Client: Which surface of the target does this minibinder cover? The target is a CopG family transcriptional regulator from the Asgard group.

Target sequence: MYDEPKMEKLTINLPPVEIARIDVLVEAGLYPSRTEFIRTSVRKTLDSHQKLIDQYFEESIFKEDIDEDSRYRRLTGLGMLGLSKKDLQKAIEEGIKYRIRVAGLLYLTNNITPELIDKGIESAKVYGIIRASPKNREALKKLRVKRE

Starting binder: SDEAEAFLALLNEMEEETLQELDRLRREEGVDIPEESIEEVREAFAEMKEKYGENRQEVMVEGIRRLQQSRAYRDRLVQEFLASLFSRVFEELQ

The two are predicted to dock like this:
């Protein structure tokens, strides 16, 4: 069903002279459209920063690392992160909460409840897709306290 | 068989799609994916398939963790493919 990467709409304002310069390049045949010029530019800029992006997500999620505050445990990942009910029960038993940061997919098993999320997760920042029940997605959103 | 056999078939499908994408990335995108890294991916799916009679969502969670340990997973295009694949499969398991 989901065969292609999900596209998100972005609206930007550019100075008219910059738009004219883009149009010159499109007319000259260097890019097939304004949209493709922008997509290519974004990809090139992201690629030029790939090392920094990788460093931001360099920690392995299979070996949980203790956060600076011992009450929390950081879970980070590029691509994917999955959590089961057992993971949240373990955190609660240990008296800790997870701080989650994912670029990609966060997957929660259906037997997780909003109560387990509230007790076991301190924060979740997901750049991408959350696959969880509607109630669990809402619980995760409520954890998103405005942080700077 | 029933739900378990369907899940095993799904895991086989996921593995095949993943191996095909790894091969495509090597041939068409020039991604450096040594045979050792491909074998690590096969091992991750093998572990999931050994557990096909267990809770499917928990098997998927453990599979994600095992795949993230593979060296192939370090590549951005592999990460994006696997995230898309697992997102689609998770919806099917709902």
């Amino acid at each position: 069903m989901y065969d292609e990467p999900k596209m998100e709409k972005l609206t930007i304002n550019l100075p008219p002279v910059e738009i004219a310069r883009i149009d010159v390049l499109v007319e000259a045949g260097l890019y097939p459209s304004r949209t493709e010029f922008i997509r290519t530019s974004v990809r090139k800029t992201l690629d030029s920063h790939q090392k920094l992006i990788d460093q931001y997500f360099e920690e392995s999620i299979f070996k949980e690392d203790i956060d600076e505050d011992s009450r929390y445990r950081r879970l980070t990942g590029l691509g994917m992160l999955g959590l089961s009910k057992k993971d949240l029960q373990k955190a609660i038993e240990e008296g800790i909460k997870y701080r989650i940061r994912v670029a990609g997919l966060l997957y929660l098993t259906n037997n997780i409840t909003p109560e387990l999320i509230d007790k076991g997760i301190e924060s979740a920042k997901v750049y991408g897709i959350i696959r969880a029940s509607p109630k669990n997605r809402e619980a995760l959103k409520k954890l998103r306290v405005k942080r700077e | 068989s029933d739900e378990a056999e369907a899940f095993l078939a799904l895991l086989n499908e996921m593995e095949e799609e993943t191996l095909q994408e790894l091969d495509r990335l090597r041939r068409e995108e020039g991604v450096d994916i040594p045979e050792e890294s491909i074998e690590e991916v096969r091992e991750a799916f093998a572990e999931m398939k050994e557990k096909y009679g267990e809770n499917r969502q928990e098997v998927m969670v453990e599979g994600i963790r095992r795949l993230q340990q593979s060296r192939a997973y370090r590549d951005r295009l592999v990460q994006e493919f696997l995230a898309s694949l697992f997102s689609r499969v998770f919806e099917e398991l709902q």

Consultant: Mainly a patch of strands and loops, where binder helices 3 and 4 meet the target's hydrophobic M80, L105 and Y107 and polar D87, N110 and R131. All structures here are predicted, and the binding outcomes are computed from them, not measured.

Client: What comes of R to P at position 56 with I to M at position 64?

Consultant: The pair is predicted to be beneficial and becomes the parent. I64 touches only target M80, whereas M64 also reaches L81 and G82, perhaps because a longer, flexible side chain follows the strand better. Position 56 makes no lasting contact, though proline could contribute indirectly.

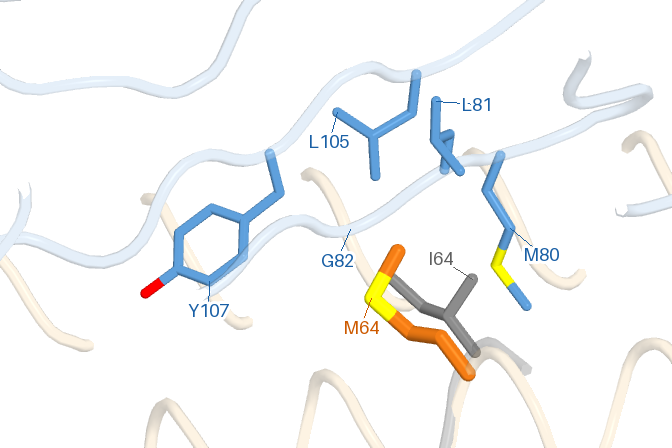
I to M at position 64, old side chain gray and new orange, with target M80, L81 and G82 in blue. Each close-up shows one of several predicted models, with close polar atoms joined by dashes; only those that persist from model to model count as bonds in the text.

Client: And E to A at position 80, F to Y at position 90 and E to D at position 91?

Consultant: This variant is predicted to be strongly beneficial, and all three mutations carry forward. Y90 keeps the ring against target Y107 and R131, adding hydrogen bonds to N110 and the backbone of A132 and S133; a hydroxyl plausibly suits that polar rim. D91 retains the salt bridge to target R131, and position 80 has no stable partner.

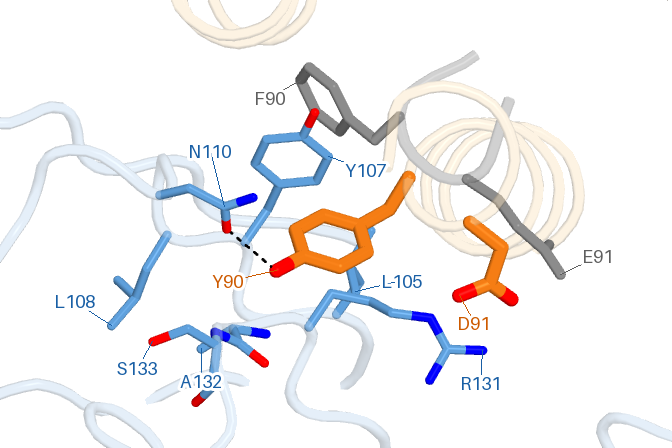
F to Y at position 90 and E to D at position 91, with target Y107, N110 and R131.

Client: What about Q to E at position 57 with Y to T at position 90?

Consultant: Together they are predicted to be neutral, so the parent stays. T90 loses tyrosine's hydrogen bonds but still touches target Y107, to which E57 gains a hydrogen bond. Gains may offset losses.

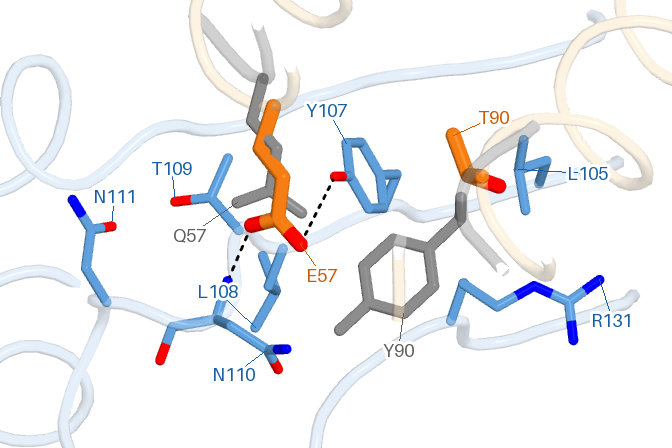
Q to E at position 57 and Y to T at position 90, with target Y107 and N110.

Client: E to D at position 17, M to L at position 64 and S to F at position 87?

Consultant: These are predicted to be strongly deleterious, leaving no reliable binding pose. The parent's S87 rests on target L105 and hydrogen-bonds to R131. Phenylalanine may crowd that site, though the other mutations could share the blame.

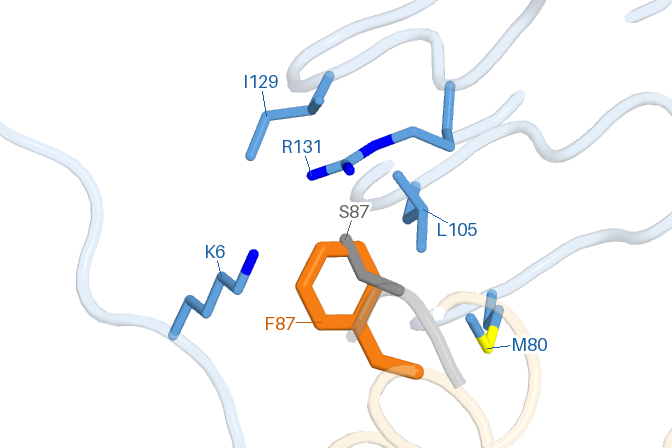
S to F at position 87, with target L105, I129 and R131.

Client: Q to N at position 57, E to Y at position 58 and Y to F at position 73?

Consultant: That combination is predicted to be strongly deleterious. Lacking a hydroxyl, F73 still touches target M80 but loses hydrogen bonds to the L78 and M80 backbone. Y58 gives up the bond to target N111, while N57 still bonds to N110. The polar losses probably matter.

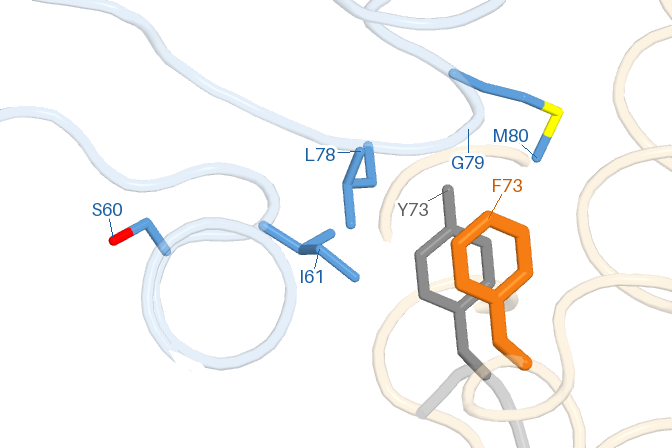
Y to F at position 73, with target L78, G79 and M80.

Client: How about E to T at position 58, L to I at position 82 and L to A at position 93?

Consultant: The effect is predicted to be strongly deleterious. The binder shifts, position 58 loses its bond to target N111, and binder residues 82 and 86 both leave target M80, suggesting a disrupted hydrophobic fit.

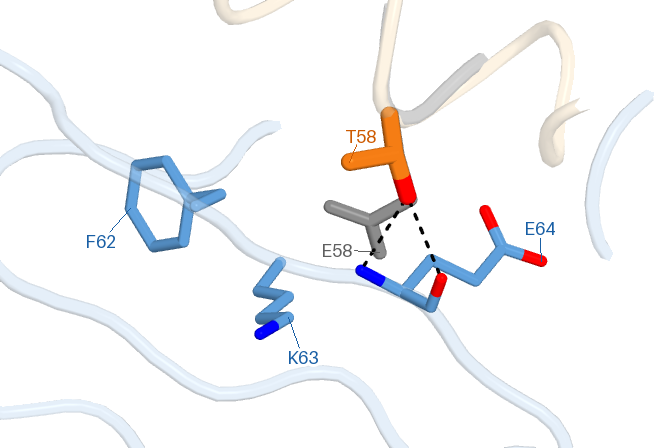
E to T at position 58, the parent overlaid on the new pose, with target F62, K63 and E64.

Client: E to L at position 58, Q to S at position 68 and Y to W at position 90?

Consultant: The prediction is strongly deleterious, with no dependable placement. All three parent residues hydrogen-bond to the target. Leucine's side chain cannot, serine may fall short, and tryptophan may be too bulky.

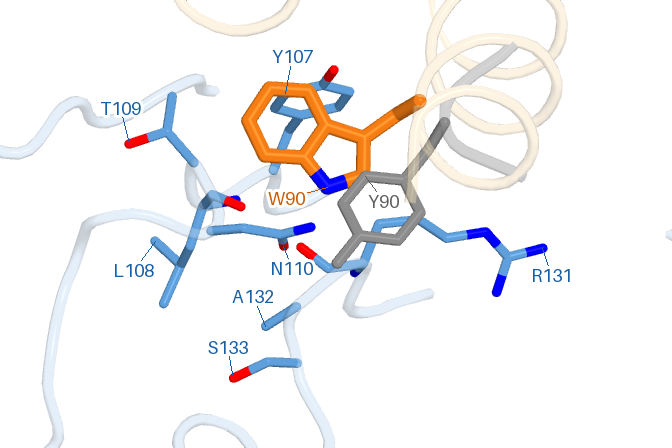
Y to W at position 90, overlaid on the parent's pose, with target N110, A132 and S133.

Client: R to K at position 65, Q to N at position 68 and V to A at position 89?

Consultant: This set is predicted to be beneficial and becomes the parent. K65 keeps the salt bridge to target D87, and binder L67 gains contact with target M80. Yet bonds to the target's G82 and M80 backbone disappear, and position 89 has no steady partner, so the contacts don't readily explain the gain.

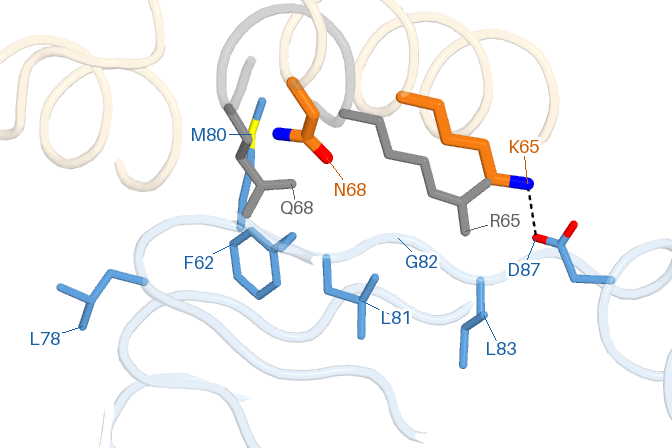
R to K at position 65 and Q to N at position 68, with target M80, G82 and D87.

Client: What happens with M to N at position 60 and Y to F at position 73?

Consultant: They are predicted to be strongly deleterious, and the pose becomes uncertain. The parent's M60 only grazes target Y107, so losing the binder's Y73 hydroxyl is again a suspect, though it never changes alone.

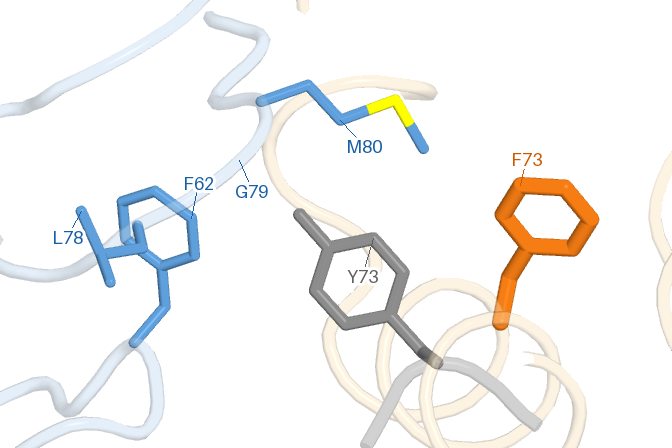
Y to F at position 73, overlaid on the parent's pose, with target L78 and M80.

Client: Q to L at position 57, F to D at position 81 and S to T at position 84?

Consultant: This variant is predicted to be strongly deleterious and cannot be placed reliably. Leucine cannot reproduce Q57's hydrogen bond to the target's N110 backbone. The other two positions lack stable target contacts, but a charge replacing F81 might disturb the binder's fold.

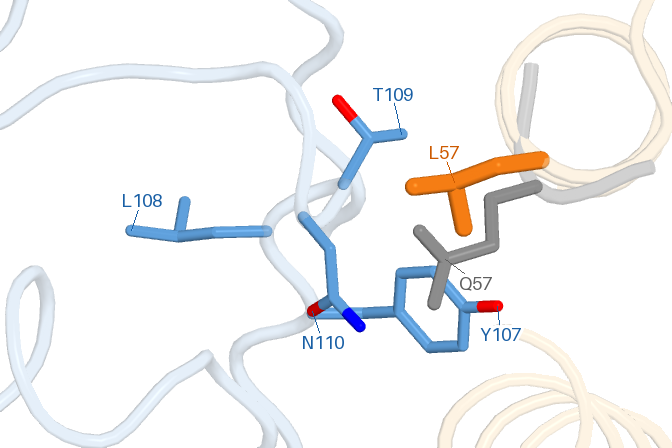
Q to L at position 57, overlaid on the parent's pose, with target Y107, T109 and N110.

Client: Q to E at position 57, V to I at position 61 and S to V at position 87?

Consultant: The trio is predicted to be strongly deleterious. I61 touches more of the target and E57 still bonds to target N110, but V87 loses serine's hydrogen bonds to target R131. Bonds to target N111 and S133 also vanish. Extra packing apparently fails to compensate.

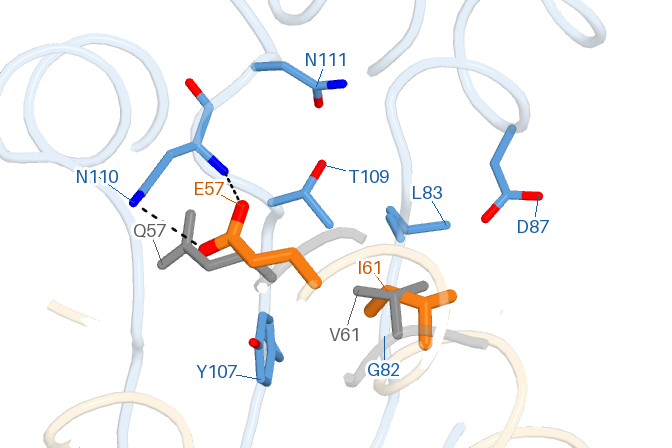
Q to E at position 57 and V to I at position 61, with target G82, Y107 and N110.

Client: And K to A at position 65, L to E at position 82 and Y to R at position 90?

Consultant: They are predicted to be strongly deleterious, with no trustworthy pose. Alanine cannot pair with target D87, glutamate puts charge where leucine meets target M80, and arginine may be repelled by target R131.

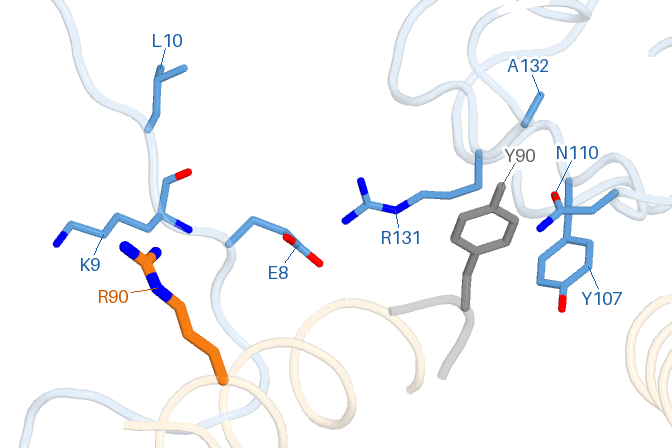
Y to R at position 90, overlaid on the parent's pose, with target Y107, N110 and R131.

Client: E to K at position 58, S to E at position 87 and Q to H at position 94?

Consultant: A strongly deleterious result is predicted, and the placement is unresolved. The parent residues hydrogen-bond to target N111, R131 and N110 respectively. Glutamate might attract R131, yet be too long for serine's site.

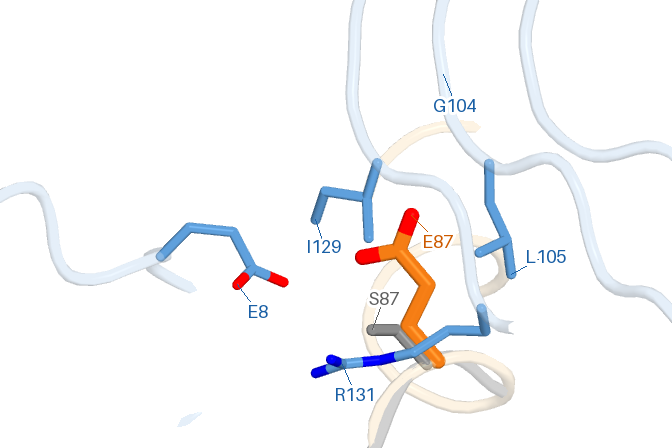
S to E at position 87, overlaid on the parent's pose, with target L105 and R131.

Client: What about R to W at position 24 with Q to Y at position 94?

Consultant: The pair is predicted to be deleterious. Y94 merely brushes target N110, losing glutamine's hydrogen bond, and binder Y90 loses its bond to target A132. A second ring may fit this rim poorly. Position 24 makes no lasting contact.

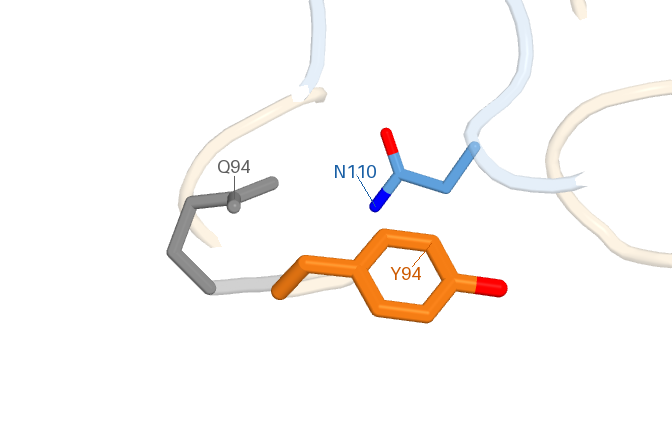
Q to Y at position 94, with target N110.

Client: E to I at position 21, S to P at position 87 and D to E at position 91?

Consultant: These are predicted to be strongly deleterious, leaving no credible pose. E91 pairs with target R131 in the starting design and position 21 has no steady partner, so suspicion falls on proline, which removes serine's hydroxyl and may distort helix 4.

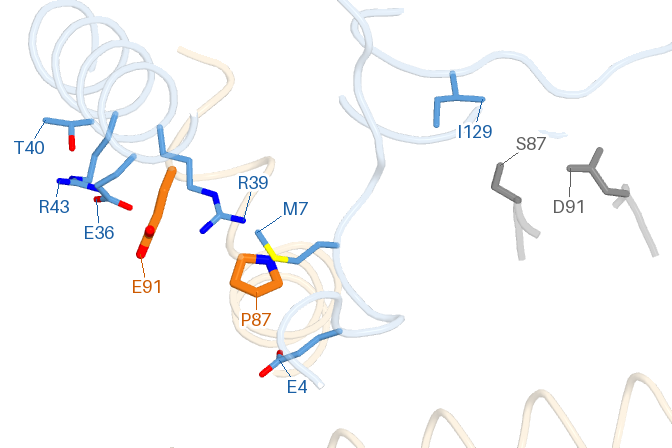
S to P at position 87 and D to E at position 91, overlaid on the parent's pose, with target R39, R43 and I129.

Client: K to L at position 65 with Y to K at position 90?

Consultant: That is predicted to be strongly deleterious, without a settled pose. Leucine cannot form the salt bridge to target D87, and lysine swaps a ring for a positive charge near target R131. Either could be responsible.

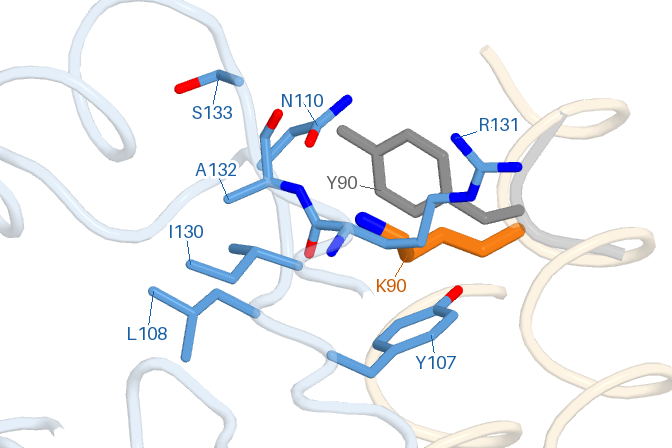
Y to K at position 90, overlaid on the parent's pose, with target Y107 and R131.

Client: Y to W at position 73 with S to Q at position 87?

Consultant: This variant is predicted to be deleterious. W73 loses tyrosine's hold on target L78 and M80. Q87 lies against target L105, I129 and R131 without serine's hydrogen bonds. Larger side chains seem to miss the required geometry.

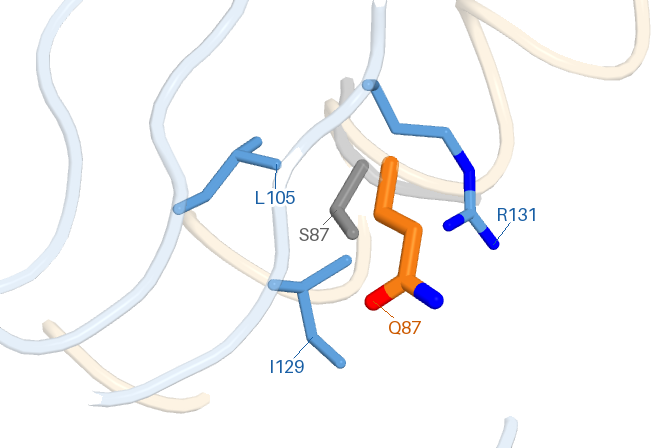
S to Q at position 87, with target L105, I129 and R131.

Client: S to G at position 84 with F to G at position 86?

Consultant: Together they are predicted to be strongly deleterious, and no reliable pose emerges. The F86 ring that covers target M80 is gone, and two glycines probably loosen helix 4.

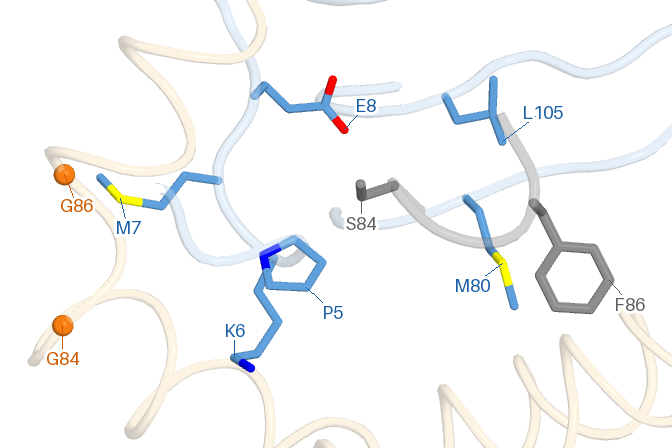
S to G at position 84 and F to G at position 86, overlaid on the parent's pose, with target M80 and L105.

Client: Which design is best overall?

Consultant: The parent carrying P56, M64, K65, N68, A80, A89, Y90 and D91, which is predicted to bind far better than the start, with a confidently modelled interface.

Final binder: SDEAEAFLALLNEMEEETLQELDRLRREEGVDIPEESIEEVREAFAEMKEKYGENPQEVMVEGMKRLNQSRAYRDRLVQAFLASLFSRAYDELQ

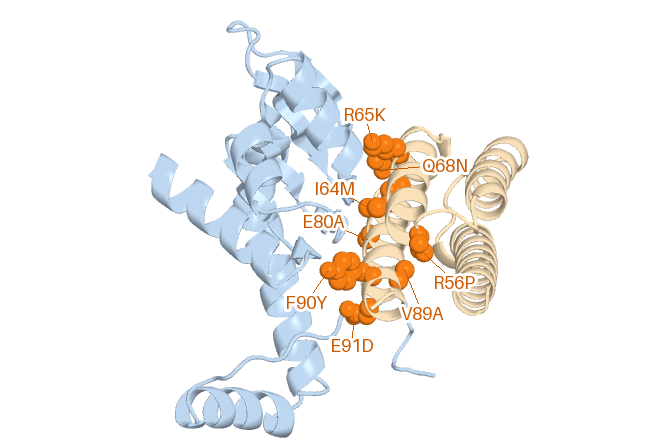
The final complex, target pale blue and binder pale orange, with side chains that differ from the start as orange spheres.

Client: So what does this target want from a binder?

Consultant: The predictions favor hydrophobic binder residues M64, L67, L82 and F86 around target M80, with V61 against target Y107. Around them, they favor hydrogen bonds: Y73 and Y90 to the target's backbone, small S87 to target R131, and Q57, E58 and Q94 to target N110 and N111. Positive K65 complements target D87, and negative D91 complements target R131.

They disfavor variants that enlarge binder position 87, replace Y73, put positive charge at 90, remove it at 65, or bring proline or glycine into helix 4. Because mutations come in groups, each preference is an inference, and the neutral variant with E57 and T90 suggests that even Y90 can be replaced.